# Mutating a minibinder against an Alkalicoccus macro domain protein

The target is a macro domain-containing protein from Alkalicoccus.

Target sequence: MELVVNGVTLEIVRGDITRQPGLDCIVSSANAQLKKGEGVSGDVHRAAGPTLDEAARRYAPVRPGEVRITEGYHLPNDYIIHCRGPAYGKDYPADVLLFACYRNIFSLAEKYRLESIAIPAIATGGCGYPMQEAAEVALQVFKTESKEFNYLKNVRFVLYSVRELVLFKTALHVLDAEKELT

Starting binder sequence: DKKEAIKLMKKEFRFLAIKIDELMKEAEESGSGDEEELEKRMYELEEIFVEALKEIVKEYKEKKKKEK

This is the structural model for those sequences.
């Protein structure tokens, strides 16, 4: 599913975050120490190669809501933005912190003058963030921040499961339908 | 009135999310390994949701037309 919002192409696709050739940057989930974790973090570290673990260490610790940027190493992308999502029910307020995740991702991408970025669902795996609510946050932040983009022209949400895909597409359907309320 | 339409859209979204959760529970309890059928049912729920959004927009536009 694809929509143009504020002159920015927003894509919602099912796929592998580590296989996004042609995009400047991908986002990885992060833990506090920027070490290889499970899920998205594990996949990204494995695909980027062993140098990432060493290079990322100096940017630790990462607090919930914070982001860091590294080179992409063996990924087909020039950069990785590492984002620590809130642990739902532990990191409070979780909605504010998730909002900060997406805002900081876009802000850092703009600072580096990136034209394109792939983003997974943040905090919905092991962190336990309710997926429907997380999708609403992601699309709300995109809608708000894309008004001020100078460099980003392509934002791709890359979802692993059909459940994630449908819920993110649903949030985009709402945003598209809102445009018809004039 | 525009805010009312957006509220209805968000209500439909919550309903869709509940229905998807019910599908996930049903598949887990049955022990079914038919991931393709589960995914097909999720796409069908999305389609129903899109139709509900179209109806909300239609009602909004008809109400706004009467106000003119």
């Amino acid at each position: 599913m694809e929509l143009v919002v504020n002159g920015v192409t927003l894509e919602i696709v099912r796929g592998d975050i580590t296989r996004q050739p042609g995009l400047d940057c991908i986002v990885s989930s992060a833990n506090a120490q920027l070490k290889k974790g499970e899920g998205v973090s594990g996949d990204v570290h494995r695909a980027a190669g062993p140098t990432l673990d060493e290079a990322a260490r100096r940017y630790a610790p990462v607090r919930p809501g914070e982001v860091r940027i590294t080179e992409g190493y063996h990924l087909p992308n020039d950069y990785i933005i590492h984002c620590r999502g809130p642990a739902y029910g532990k990191d409070y307020p979780a909605d504010v912190l998730l909002f900060a995740c997406y805002r900081n991702i876009f802000s850092l991408a703009e600072k580096y003058r990136l034209e394109s970025i792939a983003i997974p669902a943040i905090a919905t795996g092991g962190c336990g963030y309710p997926m429907q609510e997380a999708a609403e946050v992601a699309l709300q932040v995109f809608k708000t921040e894309s008004k001020e983009f100078n460099y980003l022209k392509n934002v791709r949400f890359v979802l692993y499961s059909v459940r994630e895909l449908v819920l993110f597409k649903t949030a985009l359907h709402v945003l598209d339908a809102e445009k018809e309320l004039t | 009135d525009k805010k009312e339409a957006i509220k209805l859209m968000k209500k439909e979204f919550r309903f869709l999310a509940i229905k998807i959760d019910e599908l996930m529970k049903e598949a887990e309890e049955s022990g079914s390994g038919d991931e393709e059928e589960l995914e097909k049912r999720m796409y069908e729920l999305e389609e129903i949701f899109v139709e509900a959004l179209k109806e909300i927009v239609k009602e909004y536009k008809e109400k706004k037309k009467k106000e003119k």

Every structure and binding outcome here comes from computation, not from experimental measurement.

## Contacts along the target's 160s and 170s

The first candidate makes two mutations in the binder's second helix: E to K at position 39 and F to R at position 49. E39 forms a salt bridge with the target's R14 and touches its V162, while F49 rests against the target's T170 and V174. The calculation disfavors the pair. K39 still reaches V162 but puts a positive charge beside R14, and R49 finds no lasting partner. Charge repulsion is a plausible cause, though either mutation could contribute.

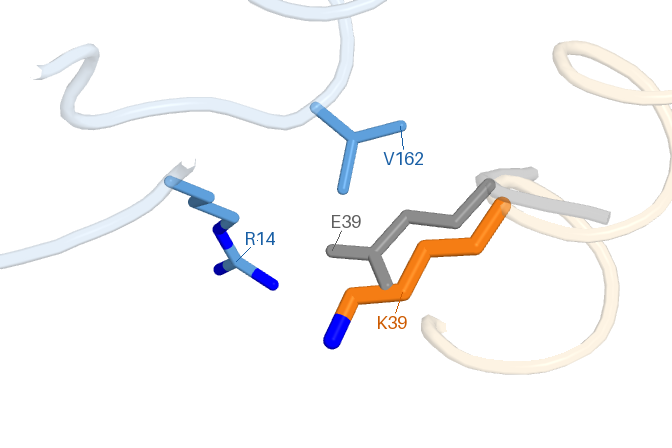
E to K at position 39, near the target's R14 and V162, with the old side chain gray, the new one orange and target residues blue. Throughout, dashed lines are the polar contacts of just the one model drawn; the description keeps to bonds found in a majority of the models.

Next come I to L at position 20 and K to R at position 61. I20, in the first helix, lies against the target's R163, V166 and L167, and K61, in the second, pairs with its E180. Predicted binding is essentially unchanged, so the starting binder remains the best design so far. L20 keeps V166 and L167, and R61 keeps the salt bridge, as suits two chemically conservative swaps.

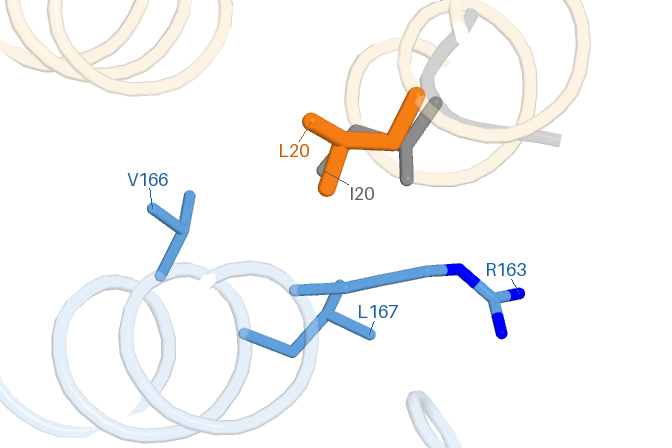
I to L at position 20, with the target's R163, V166 and L167.

Another candidate tries I to H at position 6, which touches the target's E178, and K to H at position 61, the partner of its E180. The calculation shows no real preference. H6 adds a hydrogen bond to E178, while H61 trades the salt bridge for a hydrogen bond to E180's backbone. That salt bridge may be replaceable.

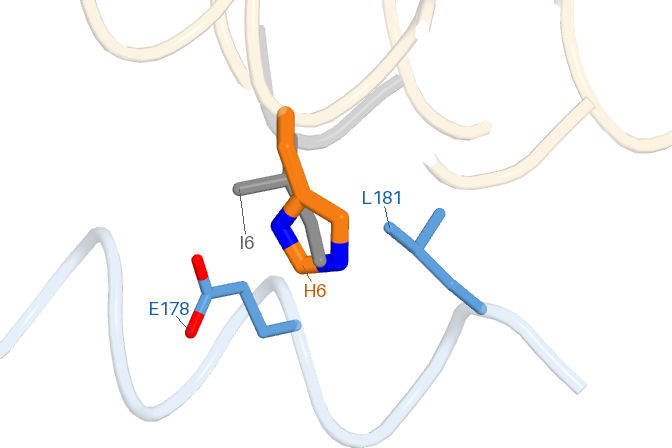
I to H at position 6, with the target's E178 and L181.

I to N at position 20 is then paired with V to Y at position 50. I20 covers the target's R163, V166 and L167, and V50 meets its H173. This candidate is strongly disfavored by the calculation. N20 hydrogen-bonds to R163 but leaves V166 and L167, while Y50 stays against H173. An amide probably compensates poorly for lost hydrophobic contact, although the bulky tyrosine may also cost something.

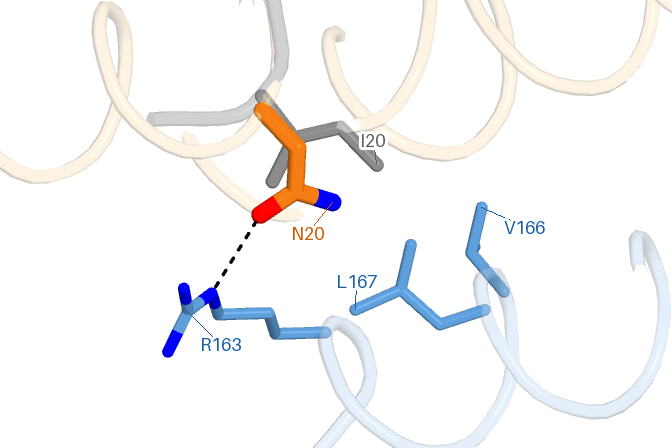
I to N at position 20, with the target's R163, V166 and L167.

Two binder valines change together: V to Q at position 50, beside the target's H173, and V to Q at position 57, beside its E180. The mutations are predicted to weaken binding. Each glutamine hydrogen-bonds to its target neighbor, but other contacts slip, including the binder's A5 with the target's L181. Compact nonpolar side chains may simply let the helices sit together better.

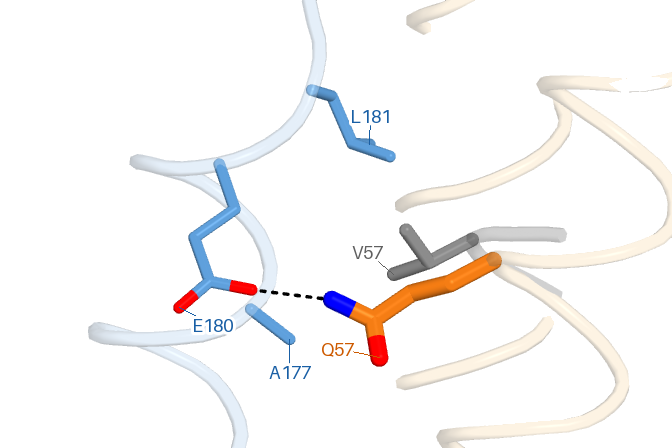
V to Q at position 57, with the target's A177, E180 and L181.

In the first helix, the next candidate makes K to W at position 2 and L to T at position 16. K2 touches the target's L181 and hydrogen-bonds to its backbone, and L16 meets its T170. The prediction stays about level. Both new residues only graze those partners, while the binder's I6 and Y60 make new contacts with L181, perhaps offsetting the losses.

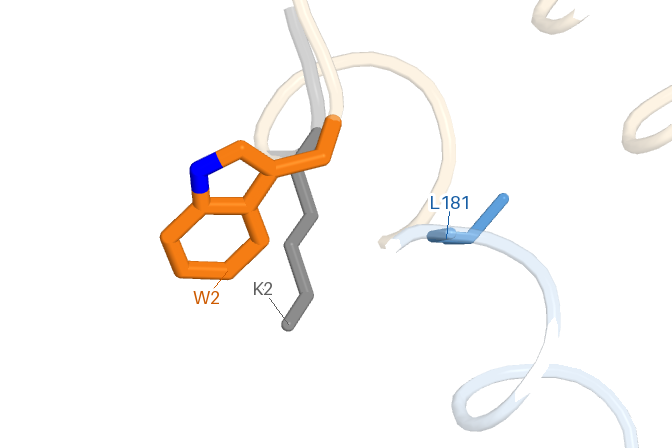
K to W at position 2, with the target's L181.

## Charged side chains in the middle of the interface

D to E at position 21 arrives with E to L at position 46. D21 forms a salt bridge with the target's R163. E46 lies against the target's V166, pairs with its K169 and hydrogen-bonds to its H173. The calculation heavily disfavors this candidate, and the binder can no longer be placed reliably. Leucine cannot supply E46's polar bonds, and a longer acid may fit R163 badly, but both explanations are guesses.

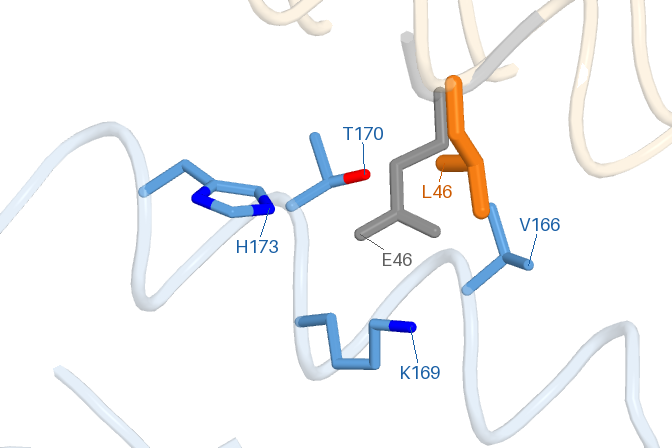
E to L at position 46, laid onto the earlier design's pose, with the target's V166, K169, T170 and H173.

The following candidate combines I to K at position 6, next to the target's E178, with M to E at position 24, next to its R163. Predicted binding hardly moves. K6 keeps its contact, and E24 adds a salt bridge to R163. The extra charge pair may gain little because the binder's D21 already serves that arginine.

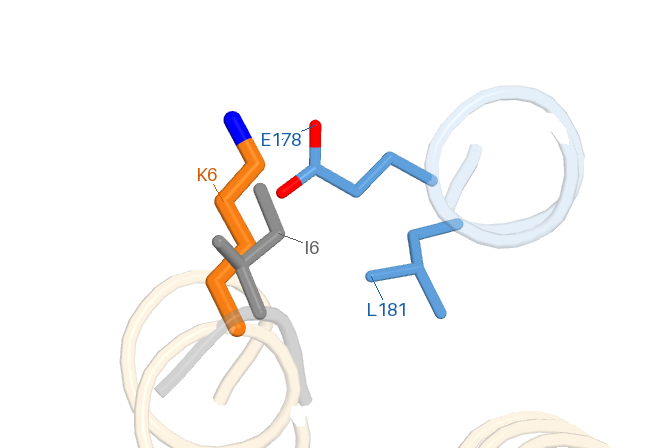
I to K at position 6, with the target's E178 and L181.

## Around the target's C-terminal tail and R163

Now F to Q at position 49 joins K to N at position 61. F49 rests on the target's T170 and V174, and K61 pairs with its E180. This candidate is favored by the calculation and becomes the best design so far. Q49 only brushes T170, but N61 hydrogen-bonds to the backbone of the target's E180 and T182, and the binder's V57 gains the target's A177 and L181. The short amide may hold the tail closer, though removing the ring could help too.

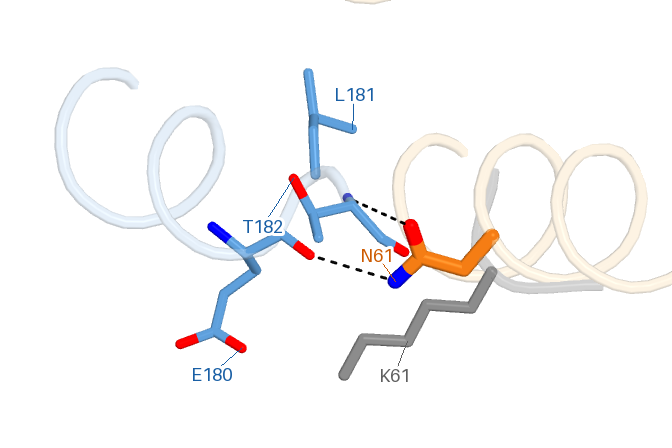
K to N at position 61, with the target's E180, L181 and T182.

On that new background come K to F at position 2 and M to V at position 9. K2 touches the target's L181, and M9 now spans its A177, E178 and L181. Binding is predicted to weaken sharply. F2 contacts L181 and T182, while V9 touches V174 and A177 but loses E178 and L181. Since an aromatic residue was tolerated at position 2 earlier, the loss of methionine's reach is the likelier cause.

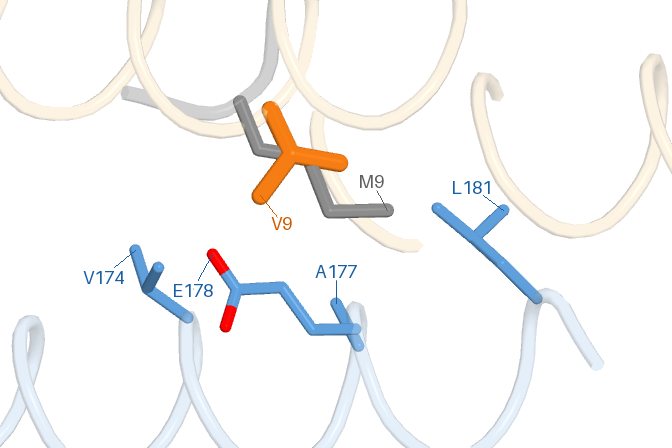
M to V at position 9, with the target's V174, A177, E178 and L181.

The next mutations are M to I at position 24, which leans on the target's R163, and Q to T at position 49, which skims its T170. They are predicted to strengthen binding, making this the best design so far, with N61 carried along. I24 and T49 keep the same partners, and the binder's I20 even loses the target's L167. The contacts do not explain the gain.

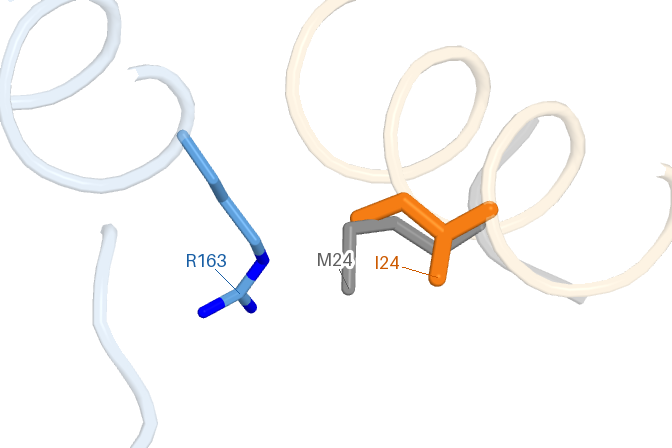
M to I at position 24, with the target's R163.

## The patch near the target's R14 and V162

K to A at position 40 accompanies M to I at position 42. K40 has no stable contact with the target, whereas M42 touches its V162 and R163. The calculation rates this about equal to the best design so far. A40 also stays clear of the target, and I42 exchanges R163 for V166, apparently an even trade.

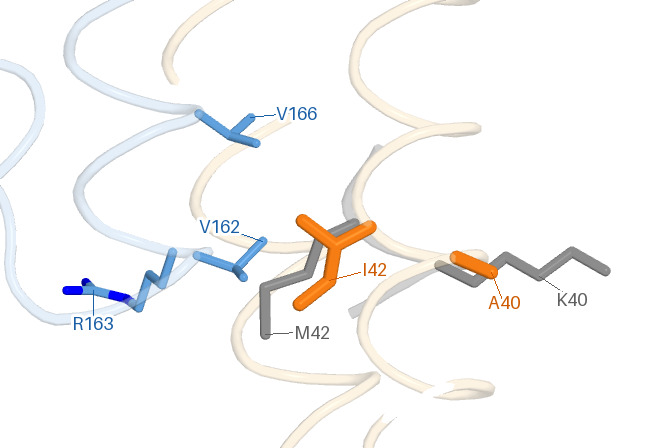
M to I at position 42 and K to A at position 40, with the target's V162, R163 and V166.

M to I at position 42 is tried again, with E to D at position 39. M42 meets the target's V162 and R163, and E39 its R14 and V162. No appreciable change in binding is predicted. I42 shifts as before, and D39 keeps the salt bridge, suggesting that R14 accepts either acid.

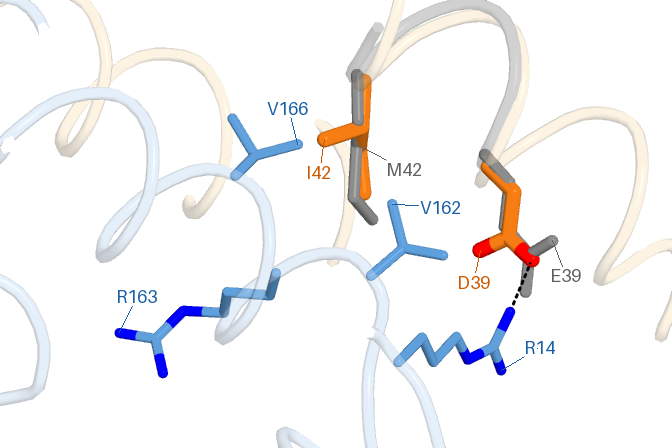
M to I at position 42 and E to D at position 39, with the target's R14, V162, R163 and V166.

Another candidate pairs E to D at position 39, beside the target's R14 and V162, with K to E at position 7, which has no regular partner on the target. The calculation is indifferent. D39 preserves its contacts, and E7 remains unengaged, which probably explains why its charge can be reversed.

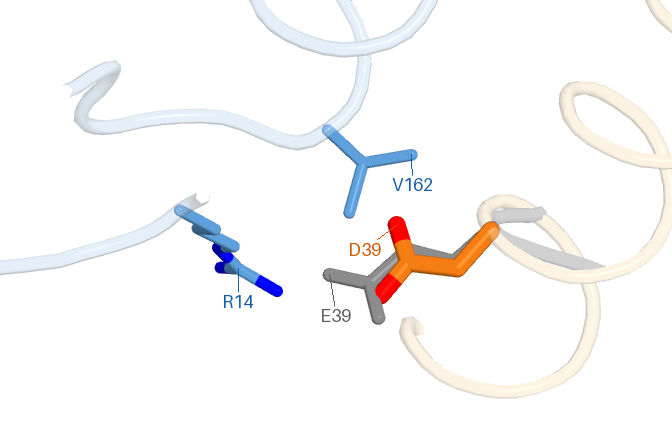
E to D at position 39, with the target's R14 and V162.

## The first helix and its neighbors

F to A at position 13 comes with E to A at position 39. F13 spreads across the target's Q132, E136, L167, T170, A171 and V174, and E39 pairs with its R14. Predicted binding stays roughly the same. A13 retains only Q132, and A39 only the target's V162. The binder's A17 picks up L167, but the contacts hardly explain why so much can go at so little cost.

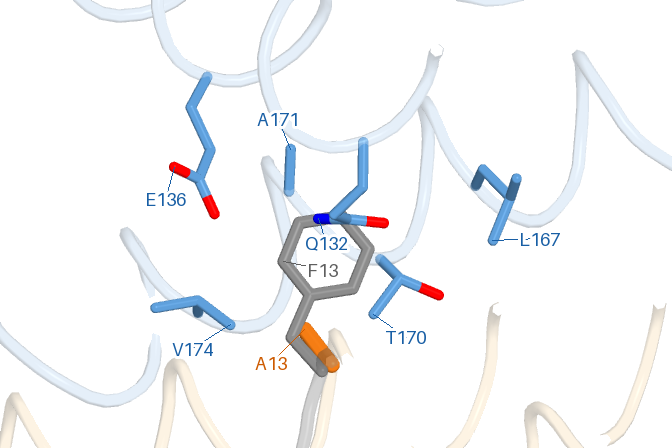
F to A at position 13, with the target's Q132, E136, L167, T170, A171 and V174.

Next are D to A at position 21 and Y to V at position 60. D21 pairs with the target's R163, and Y60 lies against its L181 and T182. The candidate is strongly disfavored, with no dependable modelled complex. Both candidates that alter D21 end this way, hinting that its salt bridge matters, though neither isolates it and losing the tyrosine could also hurt.

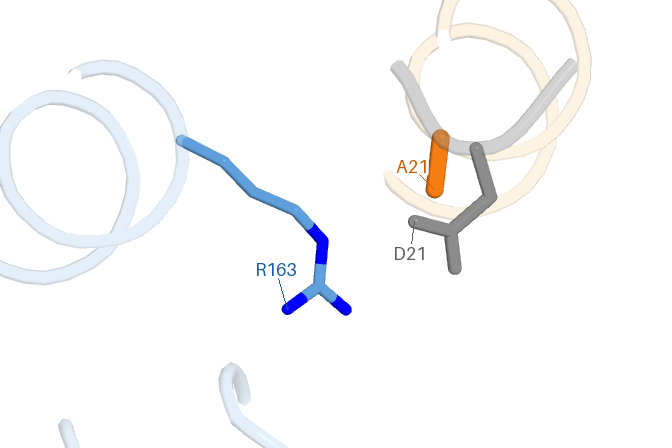
D to A at position 21, laid onto the earlier design's pose, with the target's R163.

Near the binder's N-terminus, K to I at position 2 joins I to F at position 6. K2 touches the target's L181, and I6 its E178 and L181. The calculation neither favors nor disfavors them. I2 and F6 keep the same partners, so this edge seems to accommodate varied side chains.

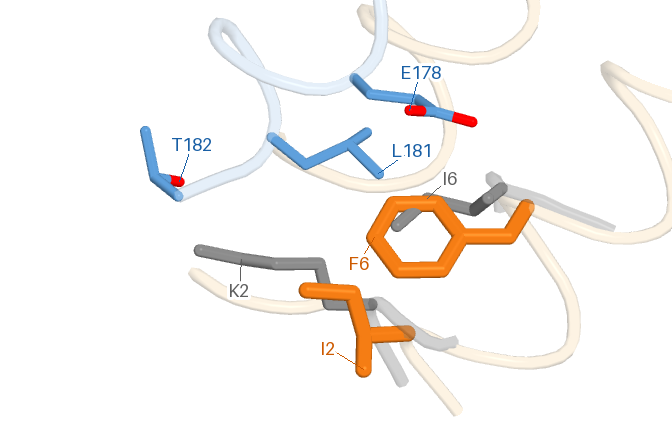
I to F at position 6 and K to I at position 2, with the target's E178, L181 and T182.

F to K at position 13 is combined with N to D at position 61. F13 covers the target's patch around Q132, E136 and T170, and N61 hydrogen-bonds to its E180 and T182. The pair is predicted to weaken binding. K13 gains a salt bridge to E136 but loses the target's L167 and A171, and D61 detaches. Aspartate lacks asparagine's hydrogen-bond donor and may be repelled by E180, though lysine could share the blame.

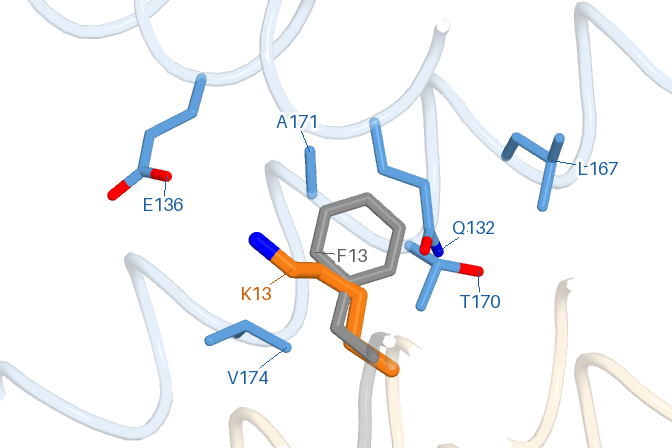
F to K at position 13, with the target's Q132, E136, L167, T170, A171 and V174.

## What this target wants from a binder

The best design overall carries M to I at position 24, F to T at position 49 and K to N at position 61. The calculation strongly favors it over the start and models its interface confidently.

Final binder sequence: DKKEAIKLMKKEFRFLAIKIDELIKEAEESGSGDEEELEKRMYELEEITVEALKEIVKEYNEKKKKEK

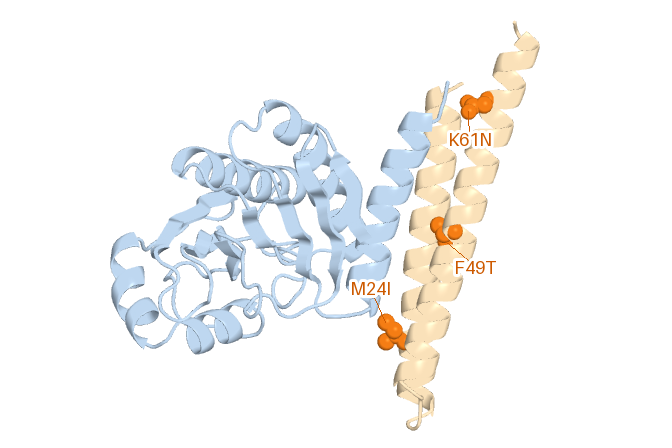
The final complex, with the target pale blue, the binder pale orange and side chains that differ from the start as orange spheres.

Mutations always came in pairs, so the lessons for individual positions are inferences. The predictions favor nonpolar binder residues along the target's C-terminal helix: I or L at 20 against V166, valines at 50 and 57, and a long methionine at 9 reaching L181. They also favor keeping D21 opposite the target's R163, E46 opposite its K169 and H173, and Y60 against its tail, with a neutral amide at 61 bonding to that tail's backbone.

Binder positions 24 and 49 do best with isoleucine and threonine, while 2, 6, 7, 40 and 42 tolerate change. Even F13 can shrink to alanine. The predictions argue against a positive charge at 39 beside the target's R14, an acid at 61 near its E180, and trading hydrophobic contact at 20, 50 or 57 for new hydrogen bonds.